The target was an XRE family transcriptional regulator from Bacillota. Its binding site was largely helical, with some adjoining loops, and mixed nonpolar side chains with charged ones, most of them acidic.

Target sequence: MLEVDKEKIQKFLESDLTSDEIAEYSGIAYTTARELKDGITSIDEASFRTQVKLTYGYKIAFEGYVPEEVSLERRIAIVDAAIGINKIDGLVLTDEYIEKMYDMAHGRIKRSEFSEYVLNSDKAE

Starting minibinder, 64 residues: MSRPPRLLRHEAYRAARRGHSLRDIVPIVAYVLWTFPGLSPEEEEAVIAEARRVQAEIRRERRQ

In silico complex, binder last:
């Protein structure tokens, strides 16, 4: 379903993300993102397609959006792949860390909550 | 480079700027692959390969 949410687009443009980051999250041209962020063009002057892309980019960057068509089985398989390939010298994935990854795949916690867990765990060390 | 590996690269460097550990690459890979559900196995491997490259880059920068 195509969605436009101009309040989210405005928050996206006002954030501390660079024009390059806004363009990458949204899939719009860099110059389009720059002109919007600099106020050279207004949100209403942007095409409907650009507004849809900006709304989607905000949801990816700030709301942890995962498309509904990604099945639970697919989300779990992706976690398994990420865990199975991630061998980092001096960095060990604990059982708790792995459990939180599965919680995120099940939708029991949001990506933002997982990021908070990681940040707090690093501080406790 | 296609969009999914570029998005992963941006996410990883954003996390690094915020002081996140290199372990944060795991949820970033998962999130990127979830966000692009139609990827072929080859495209998925490209995301994973980019994750390994970026992690190595950040590790080197932190040692210097």
């Amino acid at each position: 379903m195509l969605e436009v949410d101009k309040e989210k687009i405005q928050k996206f443009l006002e954030s501390d993300l660079t024009s390059d980051e806004i363009a990458e999250y949204s899939g719009i041209a860099y110059t389009t993102a720059r002109e919007l962020k600099d106020g050279i063009t207004s949100i209403d002057e942007a095409s409907f397609r650009t507004q849809v892309k900006l709304t989607y980019g905000y949801k990816i960057a700030f709301e942890g959006y995962v498309p509904e068509e990604v099945s639970l089985e697919r989300r779990i398989a992706i976690v398994d792949a990420a865990i199975g390939i991630n061998k980092i010298d001096g960095l060990v994935l604990t059982d708790e860390y792995i459990e939180k990854m599965y919680d995120m795949a099940h939708g029991r916690i949001k990506r933002s909550e997982f990021s908070e867990y990681v940040l707090n765990s690093d501080k406790a060390e | 480079m296609s969009r999914p590996p570029r998005l992963l690269r941006h996410e990883a460097y954003r996390a690094a700027r915020r002081g996140h550990s290199l372990r944060d690459i795991v949820p970033i890979v998962a999130y990127v692959l979830w966000t692009f559900p139609g990827l072929s196995p080859e495209e998925e491997e490209a995301v994973i390969a980019e994750a390994r490259r970026v992690q190595a880059e950040i590790r080197r920068e932190r040692r210097q």

Each variant carried one substitution and was compared with the current lead, the best design up to that point. All structures and binding outcomes here were computed, not measured.

## Variant 1: R14H

R14H replaced Arg14 in binder helix 1. The starting design had no reliable placement on the target, so the arginine had no assignable partners. Predicted binding after R14H was worse than that of the start, which remained the lead. The variant could not be placed reliably either, leaving no contacts to explain the decline.

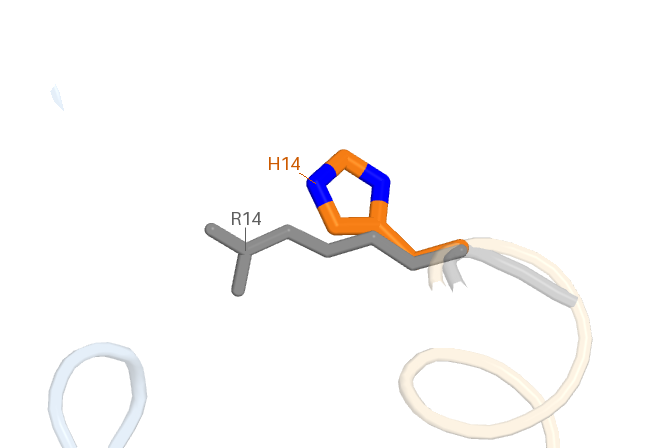
R14H, with the old binder overlaid on the new pose, the old side chain gray and the new one orange; target residues, blue in close-ups, were too distant to draw. Only one of the repeated predictions is pictured each time, with dashes for its possible hydrogen bonds; a bond that most other predictions lack is treated as absent in the text.

## Variant 2: Y31W

Y31W enlarged Tyr31 in binder helix 2, whose partners were likewise unknown. When introduced, it greatly improved predicted binding, and the variant became the current lead. The binder now adopted a well-defined pose, with its Trp31 against target Arg111. The broad indole ring probably supplied packing surface that tyrosine lacked.

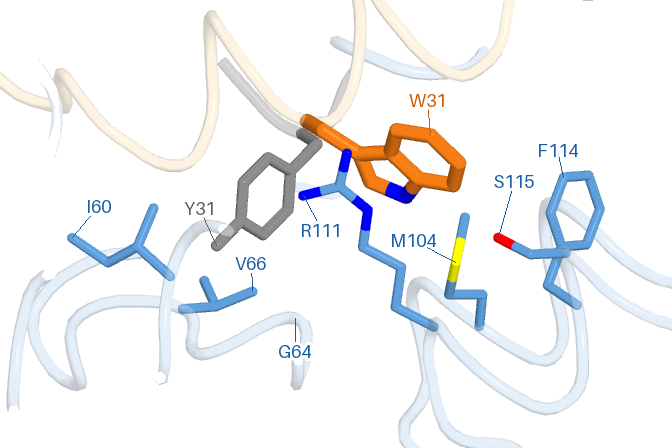
Y31W with target Ile60, Val66, Met104, Arg111 and Phe114.

## Variant 3: L22F

L22F altered Leu22, which lay at the beginning of binder helix 2 and touched target Leu91. The substitution appeared to leave computed affinity far lower, and leucine was kept. No dependable pose remained, suggesting that a rigid aromatic ring could not fit where the smaller leucine had sat.

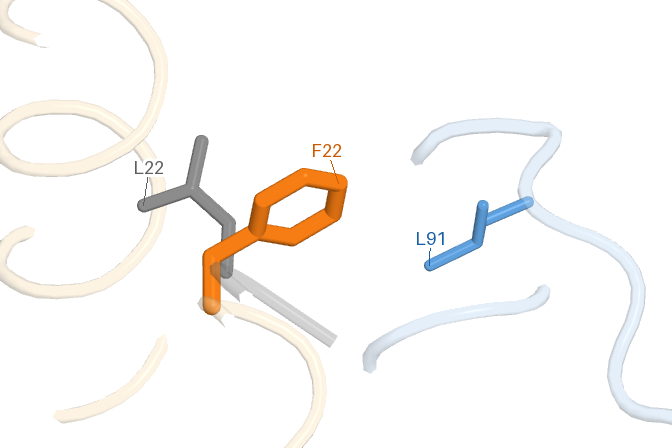
L22F beside target Leu91.

## Variant 4: T35L

T35L replaced Thr35, which rested on target Ile60 from the far end of binder helix 2. According to the model, it likely enhanced binding, and it was carried forward. Leucine kept the Ile60 contact, and its larger, wholly nonpolar side chain presumably suited that neighbor better. Elsewhere, binder Arg14 exchanged a salt bridge with target Asp16 for hydrogen bonds to target Tyr25 and the Ala61 backbone.

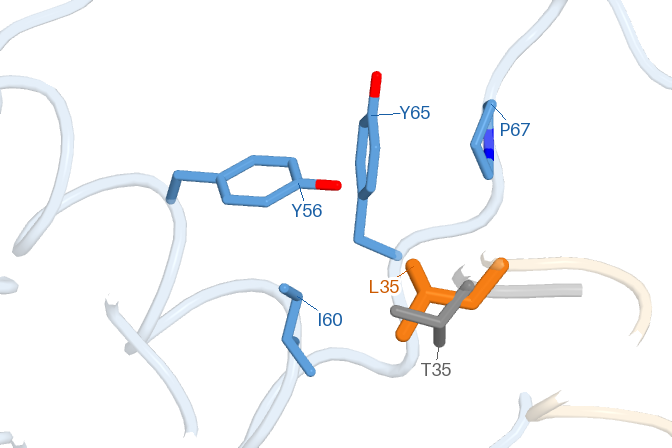
T35L with target Tyr56, Ile60, Tyr65 and Pro67.

## Variant 5: L35I

L35I exchanged the new leucine, packed against target Ile60, for its isomer. The L35I form was predicted to perform better than the current lead and replaced it. Binder Ile35 reached target Tyr25 as well as Ile60, so branching nearer the backbone may have improved the nonpolar fit. Contacts along binder helix 1 also shifted: Arg14 regained its salt bridge with target Asp16, while Glu11 lost one with target Arg111.

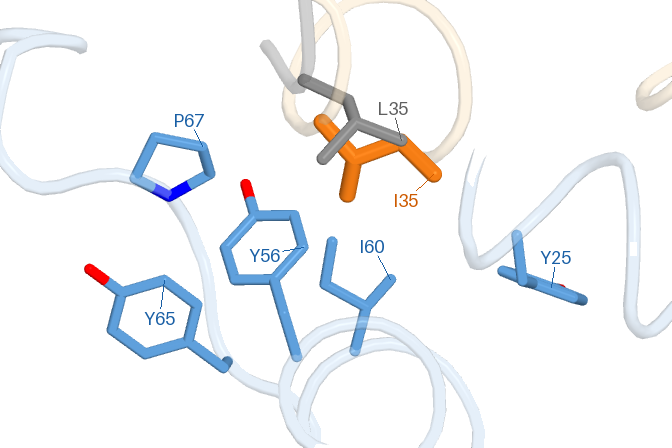
L35I with target Tyr25, Tyr56, Ile60, Tyr65 and Pro67.

## Variant 6: L33M

L33M changed Leu33 in binder helix 2, which contacted target Ile78. With this substitution, binding was expected to drop sharply, and the lead stood. Methionine still touched Ile78, so the local contacts did not explain the loss. Binder Arg14, however, lost its salt bridges to target Asp16 and Glu21, which may have contributed.

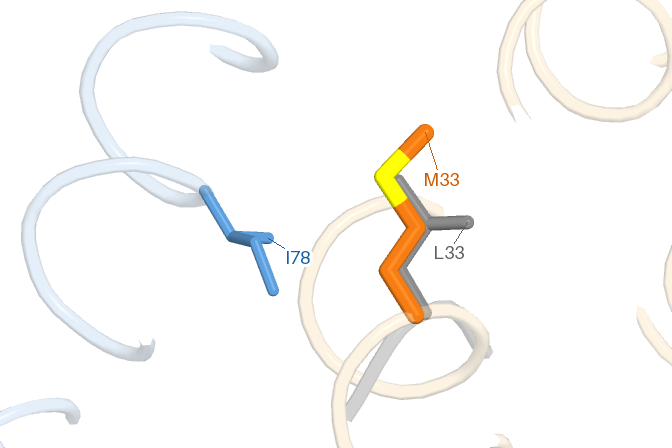
L33M beside target Ile78.

## Variant 7: V26T

V26T put a hydroxyl in place of one methyl group of Val26, which sat in binder helix 2 among target Ala82, Ile83, Leu93 and Met101. Modelled binding after V26T was far worse than that of the current lead. Threonine formed a hydrogen bond to target Asn86 but lost Leu93, and binder Leu22 parted from target Ile88 and Leu91. The new bond apparently did not repay the cost of placing a polar group in a nonpolar pocket.

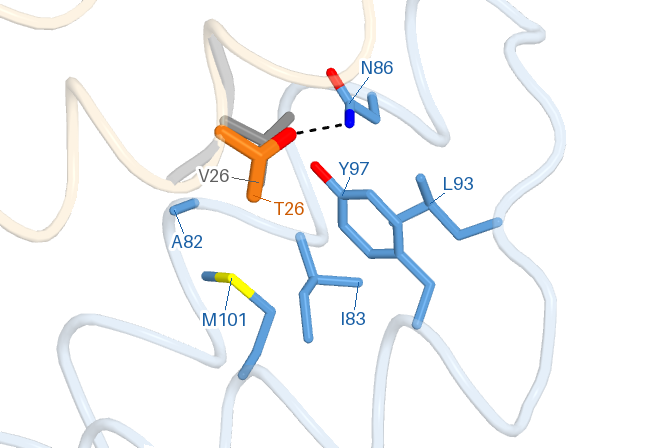
V26T with target Ala82, Ile83, Asn86, Leu93 and Met101.

## Variant 8: E11S

E11S shortened Glu11 in binder helix 1. The glutamate packed against target Tyr25 and hydrogen-bonded to it, but also lay near the like charge of target Glu21. Introducing serine severely impaired predicted binding, and the binder's position became uncertain. Serine was probably too short to maintain the Tyr25 interactions, which seemed to outweigh any repulsion.

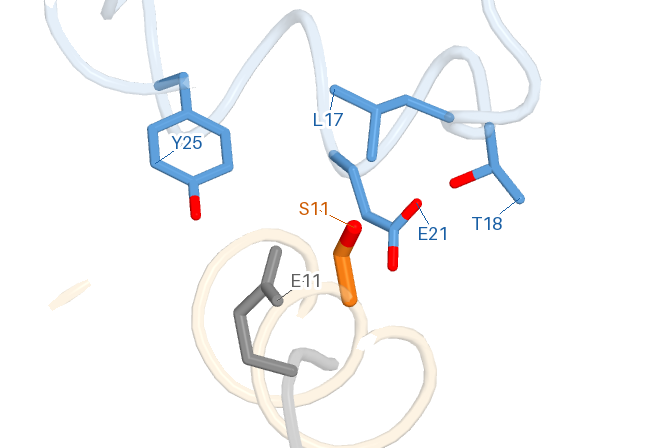
E11S overlaid on the earlier pose, with target Leu17, Thr18, Glu21 and Tyr25.

## Variant 9: V26I

V26I added one carbon to binder Val26, within the pocket formed by target Ala82, Ile83, Leu93 and Met101. It seemed to leave predicted affinity much lower, and valine stayed. Isoleucine touched target Ala82, Asn86 and Leu93 but no longer Ile83 or Met101. Taken with the threonine result, this implied that the pocket selected for size as well as nonpolar character.

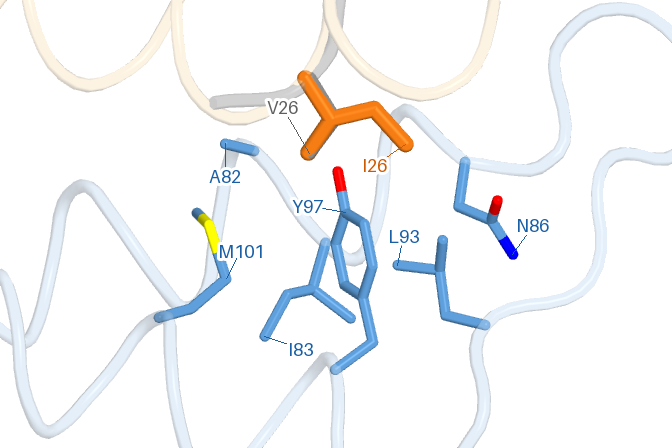
V26I with target Ala82, Ile83, Asn86, Leu93 and Met101.

## Variant 10: V26S

V26S placed a small polar side chain where binder Val26 met the same target pocket. By the model's account, it likely diminished binding greatly. No credible pose emerged. Serine presumably combined the polarity of threonine with too little bulk to fill the space.

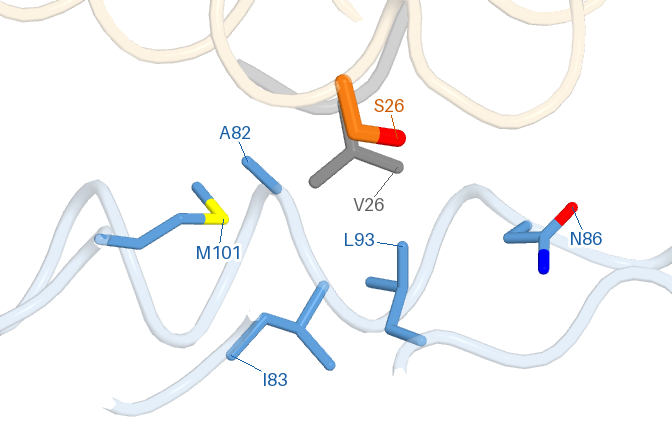
V26S overlaid on the earlier pose, with target Ala82, Ile83, Asn86, Leu93 and Met101.

## Variant 11: E11V

E11V substituted a nonpolar residue for binder Glu11, the partner of target Tyr25 and neighbor of target Glu21. In the prediction, the E11V form performed far worse than the current lead and could not be positioned with confidence. Since neither serine nor valine served, the position probably depended on glutamate's combination of reach and hydrogen bonding.

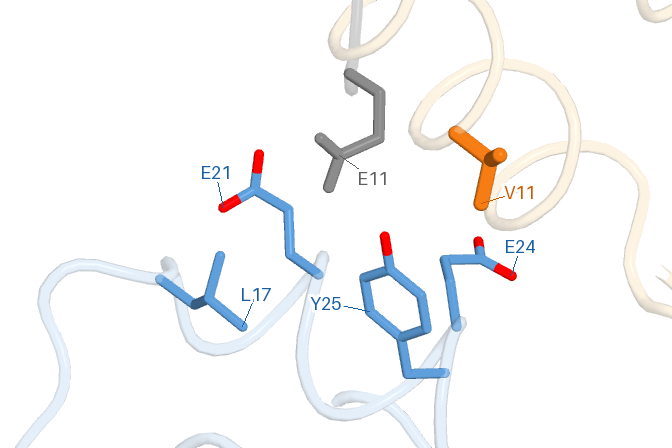
E11V overlaid on the earlier pose, with target Leu17, Glu21, Glu24 and Tyr25.

## Variant 12: R23M

R23M removed the charge of Arg23 in binder helix 2. On the target, this arginine formed salt bridges with Asp122 and Glu125, hydrogen-bonded to Ser121 and the Val92 backbone, and lay against Leu93 and Tyr97. With methionine there, binding was predicted to fall steeply. The packing survived and the binder backbone gained a hydrogen bond to target Tyr97, but the side chain's polar interactions vanished. Nonpolar length alone was apparently no substitute for the guanidinium group.

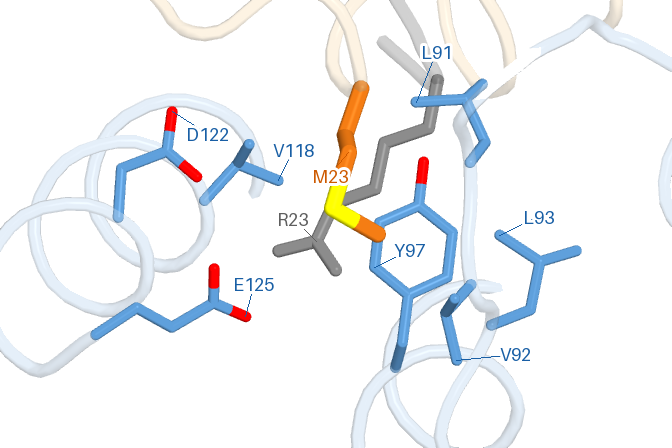
R23M with target Val92, Leu93, Tyr97, Asp122 and Glu125.

## Variant 13: R18M

R18M neutralized Arg18, which formed a salt bridge from the end of binder helix 1 to target Asp16. Computed binding after R18M was much worse than that of the current lead, and no trustworthy pose was found. Methionine could not pair with aspartate, so this end of the helix may have lost an electrostatic anchor.

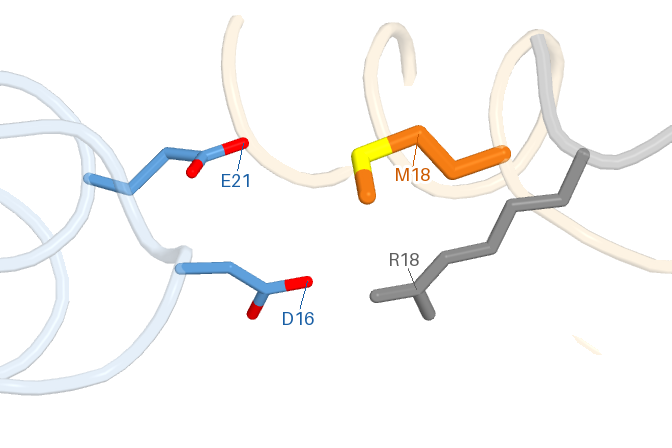
R18M overlaid on the earlier pose, with target Asp16 and Glu21.

## Variant 14: W31H

W31H shrank binder Trp31, which in the current lead contacted target Ile60, Gly64, Val66 and Arg111. Once introduced, it strongly impaired modelled binding. Histidine hydrogen-bonded to target Arg111 and the Ile60 backbone and still packed against both residues, but it lost Gly64 and Val66. As with the original tyrosine, a smaller ring probably covered too little of this surface.

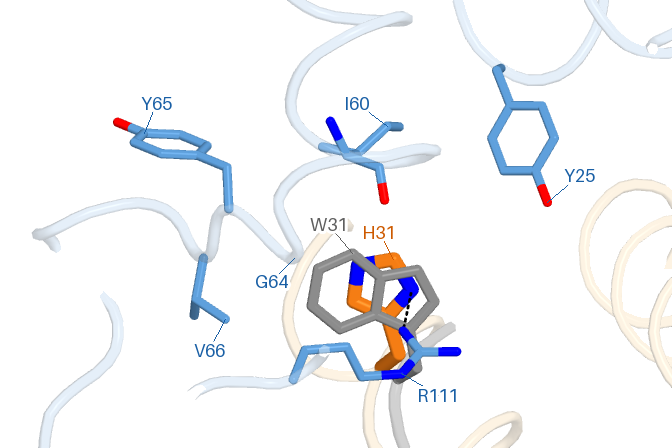
W31H with target Ile60, Gly64, Val66 and Arg111.

## Variant 15: R23A

R23A truncated binder Arg23, whose target partners included Leu93, Tyr97, Asp122 and Glu125. The substitution appeared to leave predicted affinity far lower, and arginine was retained. Alanine made only a backbone hydrogen bond to target Tyr97. Because methionine had preserved the packing and also fared badly, the missing salt bridges and side-chain hydrogen bonds were the likeliest common cause.

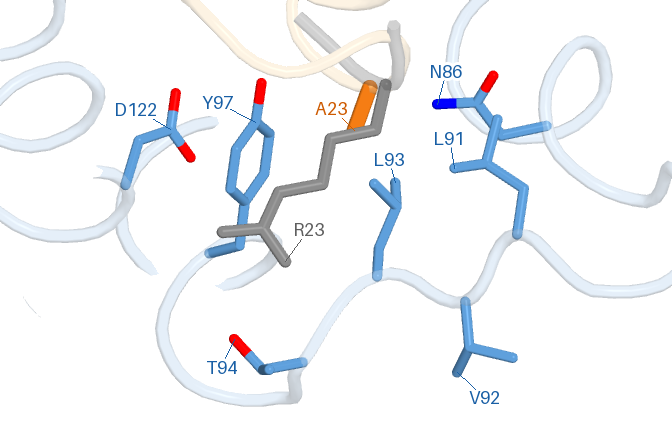
R23A with target Val92, Leu93, Tyr97 and Asp122.

## Variant 16: A30L

A30L enlarged Ala30 in binder helix 2, which only grazed target Ile78, Ala82 and Met101. The model indicated that it likely diminished binding, so alanine was kept. Leucine packed against target Ile78, Val79 and Met101, while binder Leu22 lost contact with target Ile88. The added bulk may have disturbed the seating of the helix.

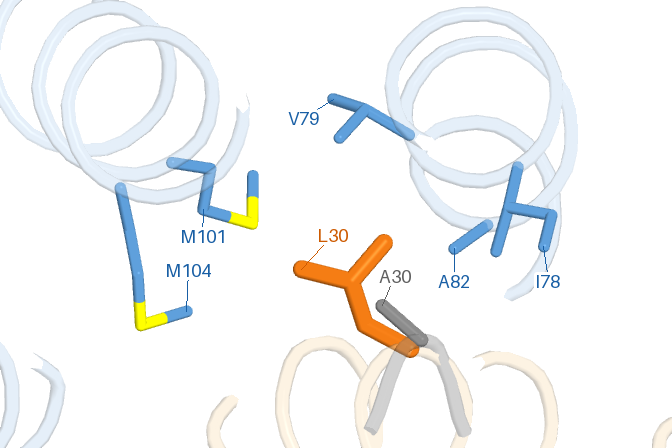
A30L with target Ile78, Val79, Ala82, Met101 and Met104.

## The design and its interface

The best design was variant 5, which ranked far above the start in predicted binding and had a confidently modelled interface. It carried Y31W and T35I, the latter reached by way of leucine.

Final sequence: MSRPPRLLRHEAYRAARRGHSLRDIVPIVAWVLWIFPGLSPEEEEAVIAEARRVQAEIRRERRQ

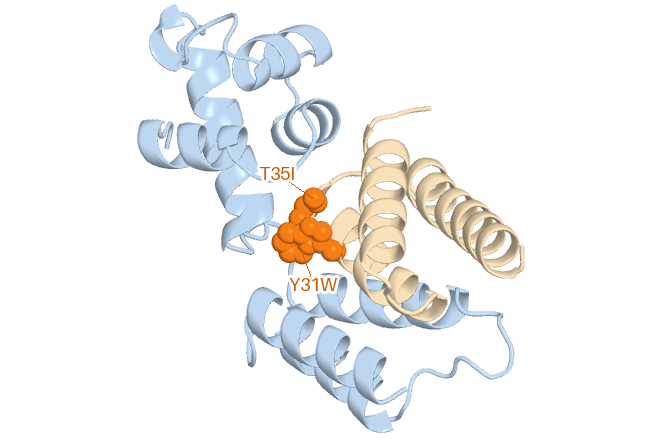
The whole final complex, with the target pale blue, the binder pale orange and side chains differing from the start as orange spheres.

The predictions favored a closely fitted nonpolar face on binder helix 2. It needed a large aromatic tryptophan at 31, isoleucine over leucine or threonine at 35, valine at 26, leucines at 22 and 33, and a small alanine at 30. Binder Trp34 also packed extensively, although no variant tested it.

Around this face, the predictions favored long charged side chains: binder Arg23 facing target Asp122 and Glu125, binder Arg14 and Arg18 facing target Asp16, and binder Glu11 reaching target Tyr25. They argued against neutralizing or shortening those residues, adding bulk at binder positions 22, 26 or 30, making 26 polar, placing methionine at 33, or trading the packing of Trp31 for hydrogen bonds.